The starting design, a 92-residue minibinder, lay with its first and fourth helices against the C-terminal domain of a peptidase M15A protein.

Target sequence: MVTSGYRSPKLNASVGGVKTSQHQKGQAADITAGSPEENKRLFDLARELNLPFCQLIDEKKYKWVHISYDMNNVKRQVLHL

Starting sequence: DNKDFKELFKKIIIIISGSSKDKEKGYKEAFKEVKKILKKAEKKGKDPKMIKNIKKKLKELEKEIKKGEKDSEEFPRNALIRLLLNLMDLMQ

Computed backbone of the complex, before any changes:
């Protein structure tokens, strides 16, 4: 029986939906410092400074960094996509 | 120390996300945080060559923001991210 056990695709869609919605609301920024190494420094800094982010995402092996703020929803979700 | 970097990073994110209707005000607030960190670096005796270079880059960015050019939002955003990283290296 094939159930709705495709939770990985549903989870991935939920993450993508939150990302897109927060960009549309002006609550998110895609940041680059010019290299994966420098982007990793930014990613690590956001965690070290205890920033109240909603999502912090390593995009495509630090090709860029997504960070979002929602004052009503400080999930501090950390992802590697 | 960490509070100043936290505030600077937060202000950078607000600028890049486009949530501020007044981008010049957003940059001005970020510049305040950069200057605060630079003053602390001077009091702590950090590398004066690095301080001078960071001050030069800050002044160049202030001039660019005053011009009000809409053509290249990428340069001011990248320059501010660079200032953050340079300040981190300075304060290590």
């Amino acid at each position: 029986m094939v159930t709705s056990g495709y939770r990985s695709p549903k989870l991935n869609a939920s993450v993508g939906g939150v990302k897109t919605s927060q960009h549309q609301k002006g609550q998110a920024a895609d940041i680059t410092a010019g290299s994966p190494e420098e982007n990793k420094r930014l990613f690590d800094l956001a965690r070290e400074l205890n920033l109240p982010f909603c999502q912090l995402i390593d995009e495509k092996k630090y090709k860029w960094v997504h960070i979002s703020y929602d004052m009503n929803n400080v999930k501090r979700q950390v992802l590697h996509l | 120390d960490n509070k100043d970097f936290k505030e600077l990073f937060k202000k950078i994110i607000i600028i890049i996300s486009g949530s501020s209707k007044d981008k010049e005000k957003g940059y001005k607030e970020a510049f305040k945080e950069v200057k605060k960190i630079l003053k602390k670096a001077e009091k702590k005796g950090k590398d004066p060559k690095m301080i001078k270079n960071i001050k030069k880059k800050l002044k160049e960015l202030e001039k660019e923001i005053k011009k009000g050019e809409k053509d290249s939002e990428e340069f001011p955003r990248n320059a501010l991210i660079r200032l953050l990283l340079n300040l981190m290296d300075l304060m290590q």

From the first helix, Phe9 reached target Leu45, Ala46, Leu49 and Leu51, flanked by Asn2, Phe5, Lys6, Lys10 and Ile13. The fourth helix laid Ile81, Leu84, Leu85 and Met88 along the target's surface around Leu42 and Leu45, while Arg82 and Asp89 formed salt bridges with target Glu38 and Arg41. All structures and binding effects described here were computed, not measured. Each design was made from, and compared with, the best so far, termed the template.

With M88G/D89Q, predicted binding dropped sharply, and the binder could not be placed reliably. Glycine gave up the side chain that had covered target Leu45, and glutamine lacked the charge to pair with Arg41; either loss could have been responsible.

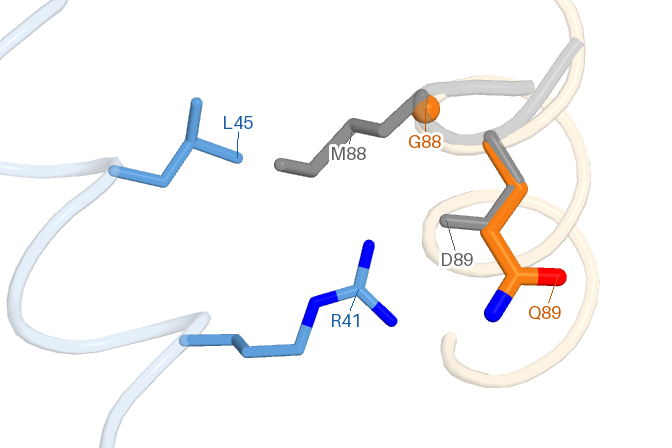
M88G/D89Q laid onto the template's pose near target Arg41 and Leu45, with old side chains gray, new ones orange and target residues blue. Dashes in these pictures mark polar contacts in a single prediction; the text follows the consensus of the predictions, so the two can differ.

N2M/F9M probably brought a loss in affinity, according to the model. Met2 still met target Leu49, but Met9 retained only Leu51, and the hydrogen bond from binder Lys6 to the target's Asn50 backbone disappeared. A flexible chain seemed a poor substitute for the broad ring.

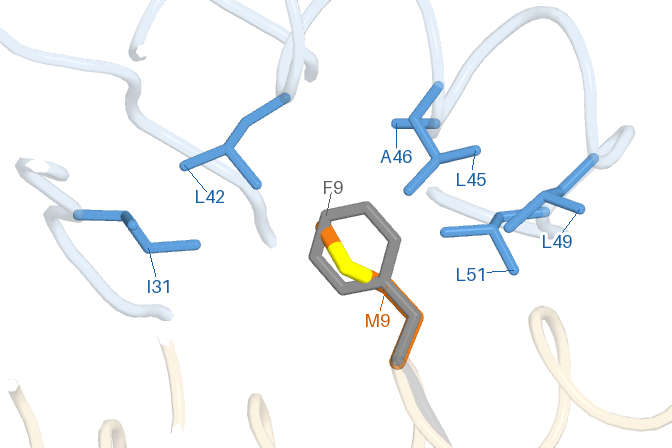
F9M among target Leu45, Ala46, Leu49 and Leu51.

Swapping in F9T/L84A left a much weaker predicted binder, with no dependable pose. Both residues had touched target Leu45, and shortening them presumably stripped nonpolar cover from that helix.

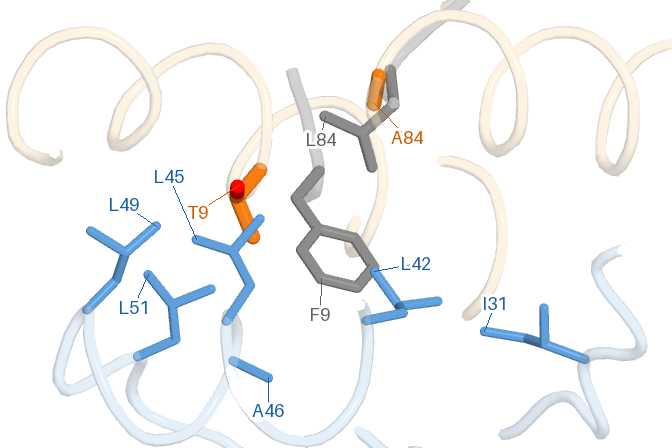
F9T/L84A around target Leu42, Leu45 and Leu49.

Relative to the template, F9V/I16F was predicted to bind worse. Val9 kept target Leu49 and Leu51 but lost Leu45 and Ala46. Phe16, in the loop after the first helix, added target Ile31 to its Ala29 contact, apparently without making up the deficit.

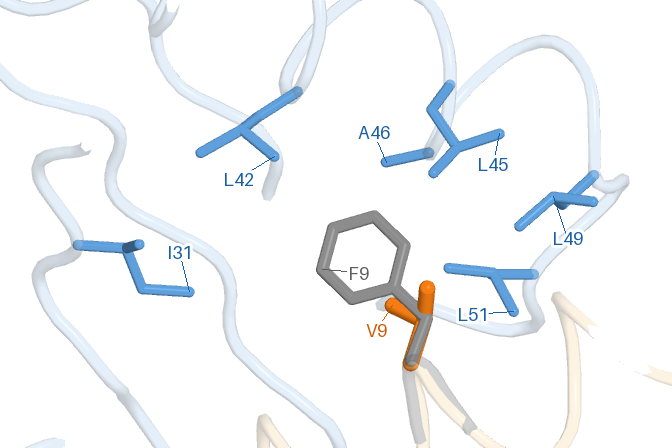
F9V beside target Leu45, Ala46, Leu49 and Leu51.

For F9V/L84A, the computed comparison came out far worse, and the pose was uncertain. Since Val9 alongside Phe16 had cost less, binder Leu84's contact with target Leu45 may have mattered, or Phe16 may have cushioned the earlier loss.

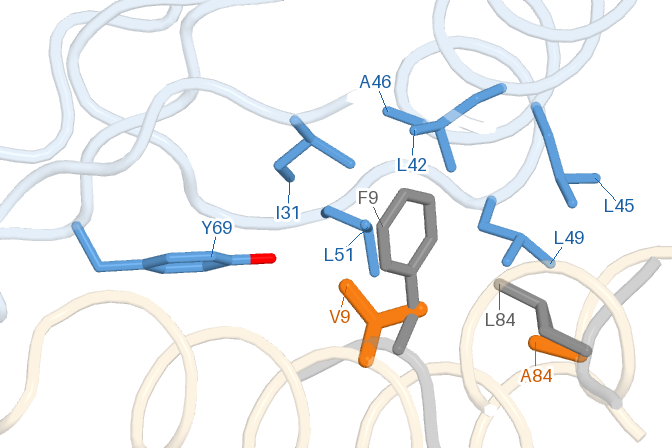
F9V/L84A with target Leu42, Leu45 and Leu51.

Judged against the template, F9P/R82I conferred greatly diminished predicted binding, and no credible complex emerged. Proline removed the ring and probably disturbed the first helix, while isoleucine could reproduce neither Arg82's salt bridge to target Glu38 nor its hydrogen bond to the Ala33 backbone.

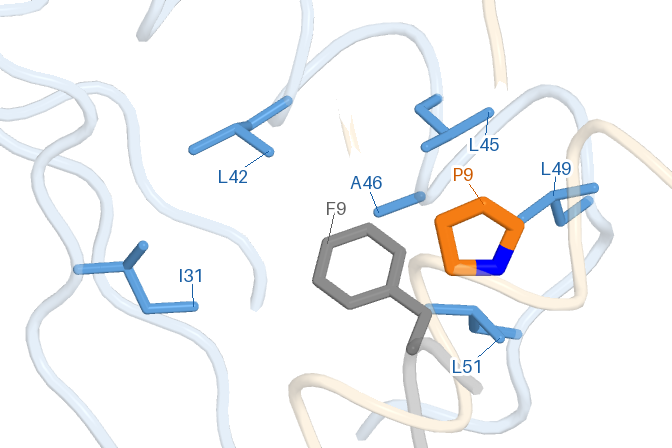
F9P laid onto the template's pose, near target Leu45, Ala46 and Leu51.

Given D1S/R82K, predicted binding rose, and this design became the template. Lys82 preserved the links to target Ala33 and Glu38, position 1 made no lasting contact before or after, and binder Phe9 gained target Ile31. These small differences did not clearly explain the improvement.

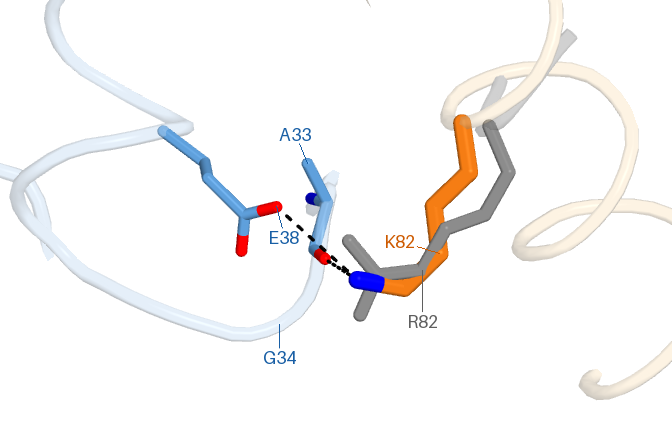
R82K beside target Ala33, Gly34 and Glu38.

The prediction for F9L/I13V was a large loss in affinity. Val13 kept target Ile67 and Tyr69, but Leu9 held only Ala46 and Leu51, losing Ile31 and Leu45. Binder Lys6 moved its backbone hydrogen bond from target Asn50 to Leu49, and binder Leu85 lost Leu42. Leucine appeared too small to span the site.

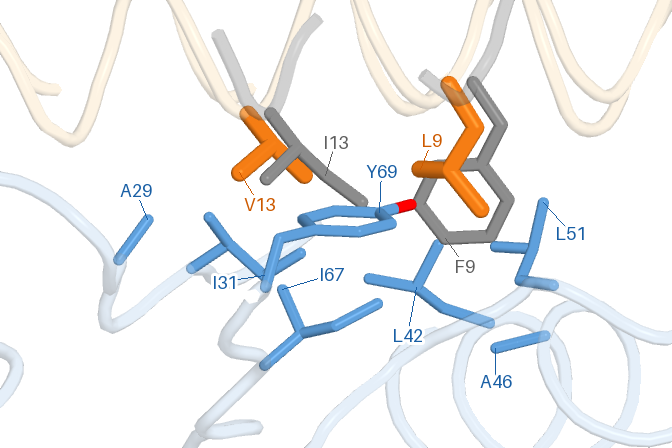
F9L/I13V among target Ile31, Ala46, Leu51, Ile67 and Tyr69.

Introducing N2S/L85A was expected to weaken the binder greatly, and its placement became unreliable. Asn2 had touched target Leu49, whereas Leu85 had nestled among Glu38, Arg41 and Leu42, a space alanine would probably leave unfilled.

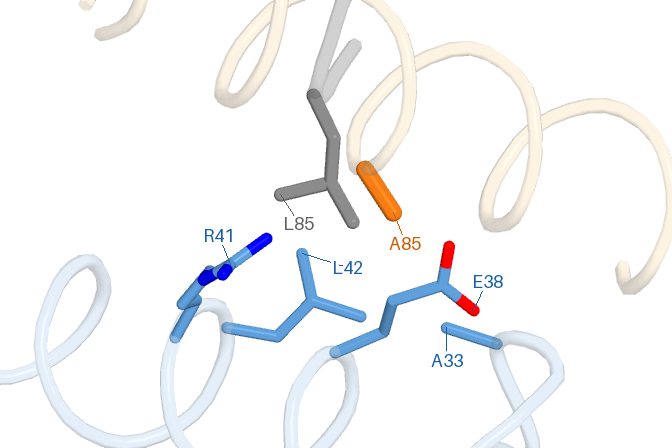
L85A facing target Glu38, Arg41 and Leu42.

F9L/L85N bound far worse than the template in the model, without a trustworthy pose. It again removed the ring and put a polar amide where leucine had met target Leu42, plausibly weakening both helices' hold at once.

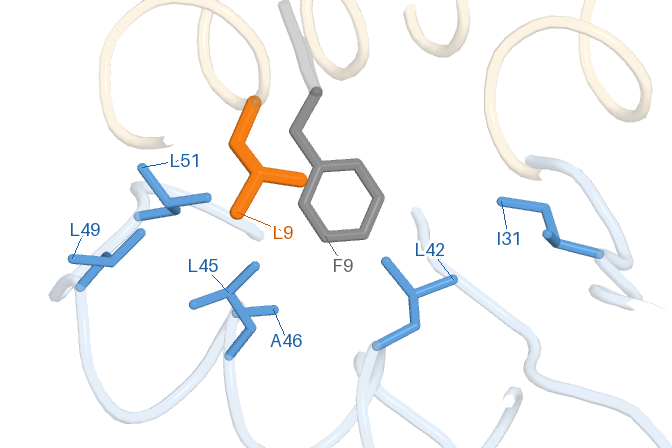
F9L near target Ile31, Leu45, Ala46 and Leu51.

S19A/K82R was computed to be about equivalent to the template, which was retained. Loop position 19 only grazed target Gly26 in either form. Arg82 kept the hydrogen bond to target Ala33 but lacked the Glu38 salt bridge, so the earlier gain could not safely be credited to lysine.

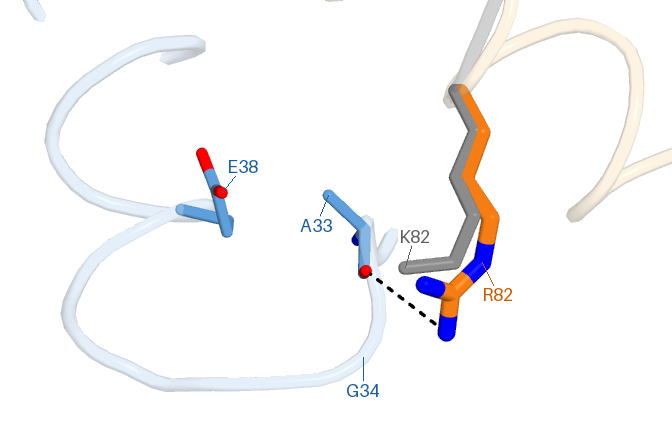
K82R next to target Ala33, Gly34 and Glu38.

Against the template, N2Q/K6V/L84Q showed severely diminished predicted binding and no well-defined pose. Gln2 lengthened a residue that had touched target Leu49, valine could not replace Lys6's hydrogen bond to the Asn50 backbone, and Gln84 brought a polar group toward Leu45. Their separate costs were unresolved.

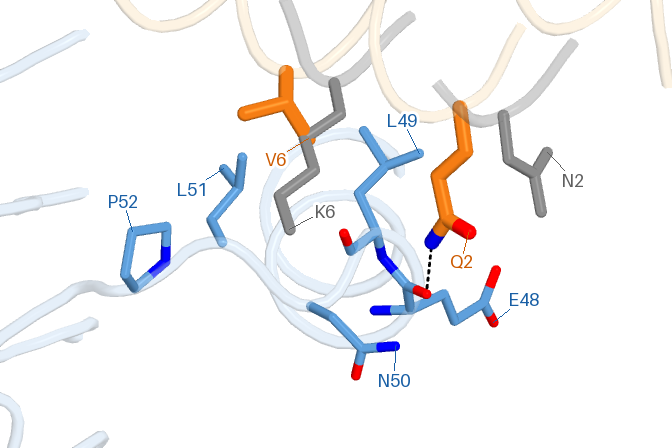
K6V and N2Q along target Leu49, Asn50 and Leu51.

Predicted binding increased with I16P/N53D/I81A, which was carried forward. Pro16 relinquished target Ala29 and Ile31, and binder Arg77 took them up. Ala81 kept target Leu42 but released Thr32 and Ala33, while position 53, in the third helix, stayed out of contact. Binder Ile14 gained target Tyr69, and Lys82 lost its hydrogen bond to Ala33. Smaller side chains may have let the binder settle differently, though no change was isolated.

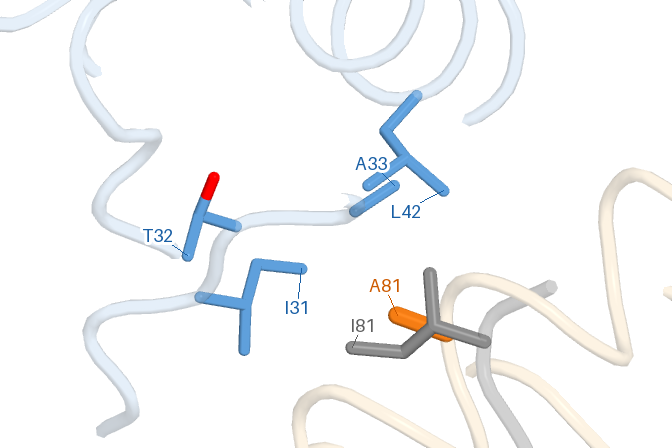
I81A beside target Ile31, Thr32, Ala33 and Leu42.

N78Y/A81W/L85R probably cost a great deal of affinity by the model's estimate, and no convincing pose remained. Asn78 had hydrogen-bonded to the target's Thr32 backbone. Tyrosine and tryptophan likely crowded that region, while Arg85 would have brought positive charge close to target Arg41.

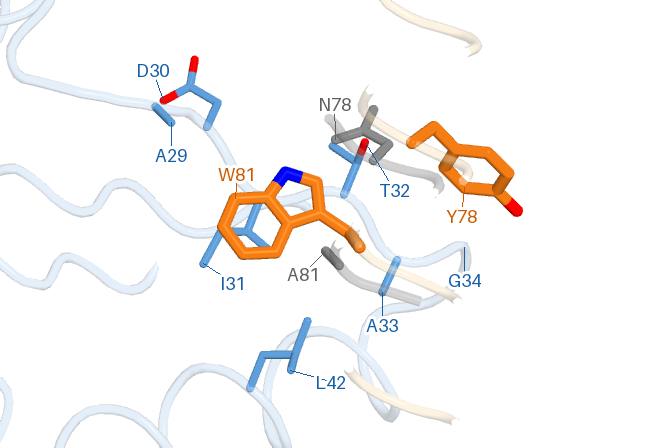
N78Y/A81W near target Ile31, Thr32, Ala33 and Leu42.

Substituting K10M/F75E gave a stronger predicted binder and a new template. Lys10 had touched only target Tyr69; Met10 also reached Leu51 and Pro52, although binder Ile13 and Ile14 lost Tyr69. An uncharged, flexible chain plausibly suited this nonpolar patch. Position 75 had no persistent target contact, but an indirect contribution remained possible.

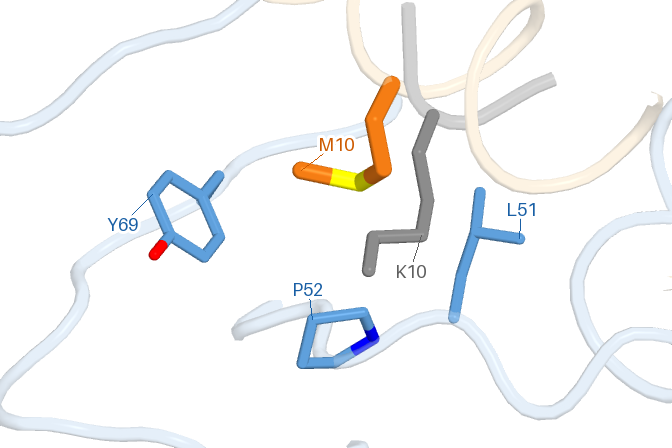
K10M against target Leu51, Pro52 and Tyr69.

Compared with the template, A81F/D89K was expected to bind worse. Phe81 added target Ile31 to its Leu42 contact, but the pose shifted, binder Arg77 lost Ile31 and Phe9 lost Ile67. Lys89 forfeited the salt bridge to target Arg41. Crowding, charge reversal or both may have been to blame.

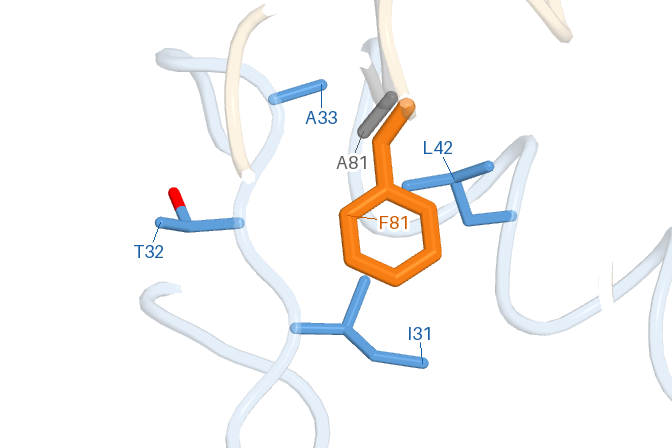
A81F near target Ile31, Thr32, Ala33 and Leu42.

For I14L/E74R, the modelled binding was roughly unchanged, and the template stood. The pose moved, with Leu14 meeting target Tyr69 in place of Ile14's side-chain contact and backbone hydrogen bond with Gln27. Arg74 lost Glu74's marginal contact with target Asp30. Gains and losses perhaps balanced.

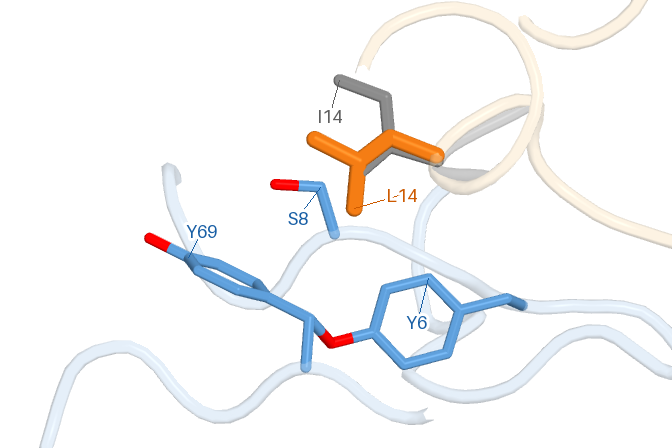
I14L, with the old binder laid onto the new pose, and target Tyr6, Ser8 and Tyr69.

The best design overall carried D1S/K10M/I16P/N53D/F75E/I81A/R82K. It was predicted to bind far better than the starting design, with a confidently modelled interface.

Final sequence: SNKDFKELFMKIIIIPSGSSKDKEKGYKEAFKEVKKILKKAEKKGKDPKMIKDIKKKLKELEKEIKKGEKDSEEEPRNALAKLLLNLMDLMQ

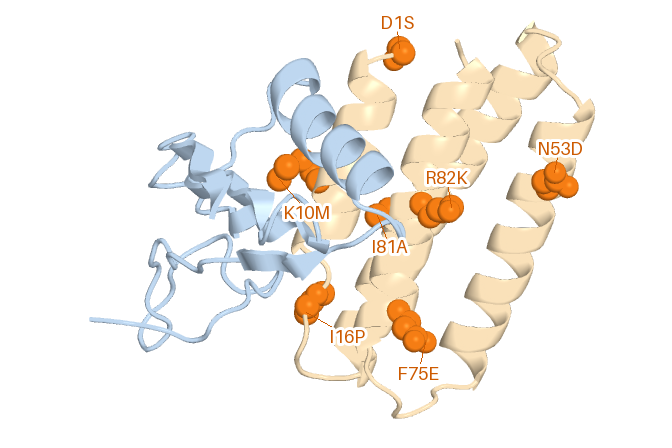
The final complex, with the target pale blue, the binder pale orange and side chains that differ from the start as orange spheres.

Although changes were always tested in combination, the predictions favored a hydrophobic core built around binder Phe9, which finally spanned target Ile31, Leu42, Leu45, Ala46, Leu51 and Ile67. Every design that replaced this ring fared worse. The preferred surroundings were also nonpolar: Met10 over target Leu51, Pro52 and Tyr69, Leu85 against Leu42, and Leu84 and Met88 over Leu45. Position 81 appeared to suit a small residue.

At the rim, the favored designs kept a positive residue at binder position 82 near target Glu38 and Asp89 opposite Arg41. They also held the target's backbone through hydrogen bonds from Lys6 to Asn50 and from Asn78 to Thr32. The predictions argued against small or polar residues at binder positions 84, 85 and 88, bulky aromatics at 81, and positive charge facing target Arg41.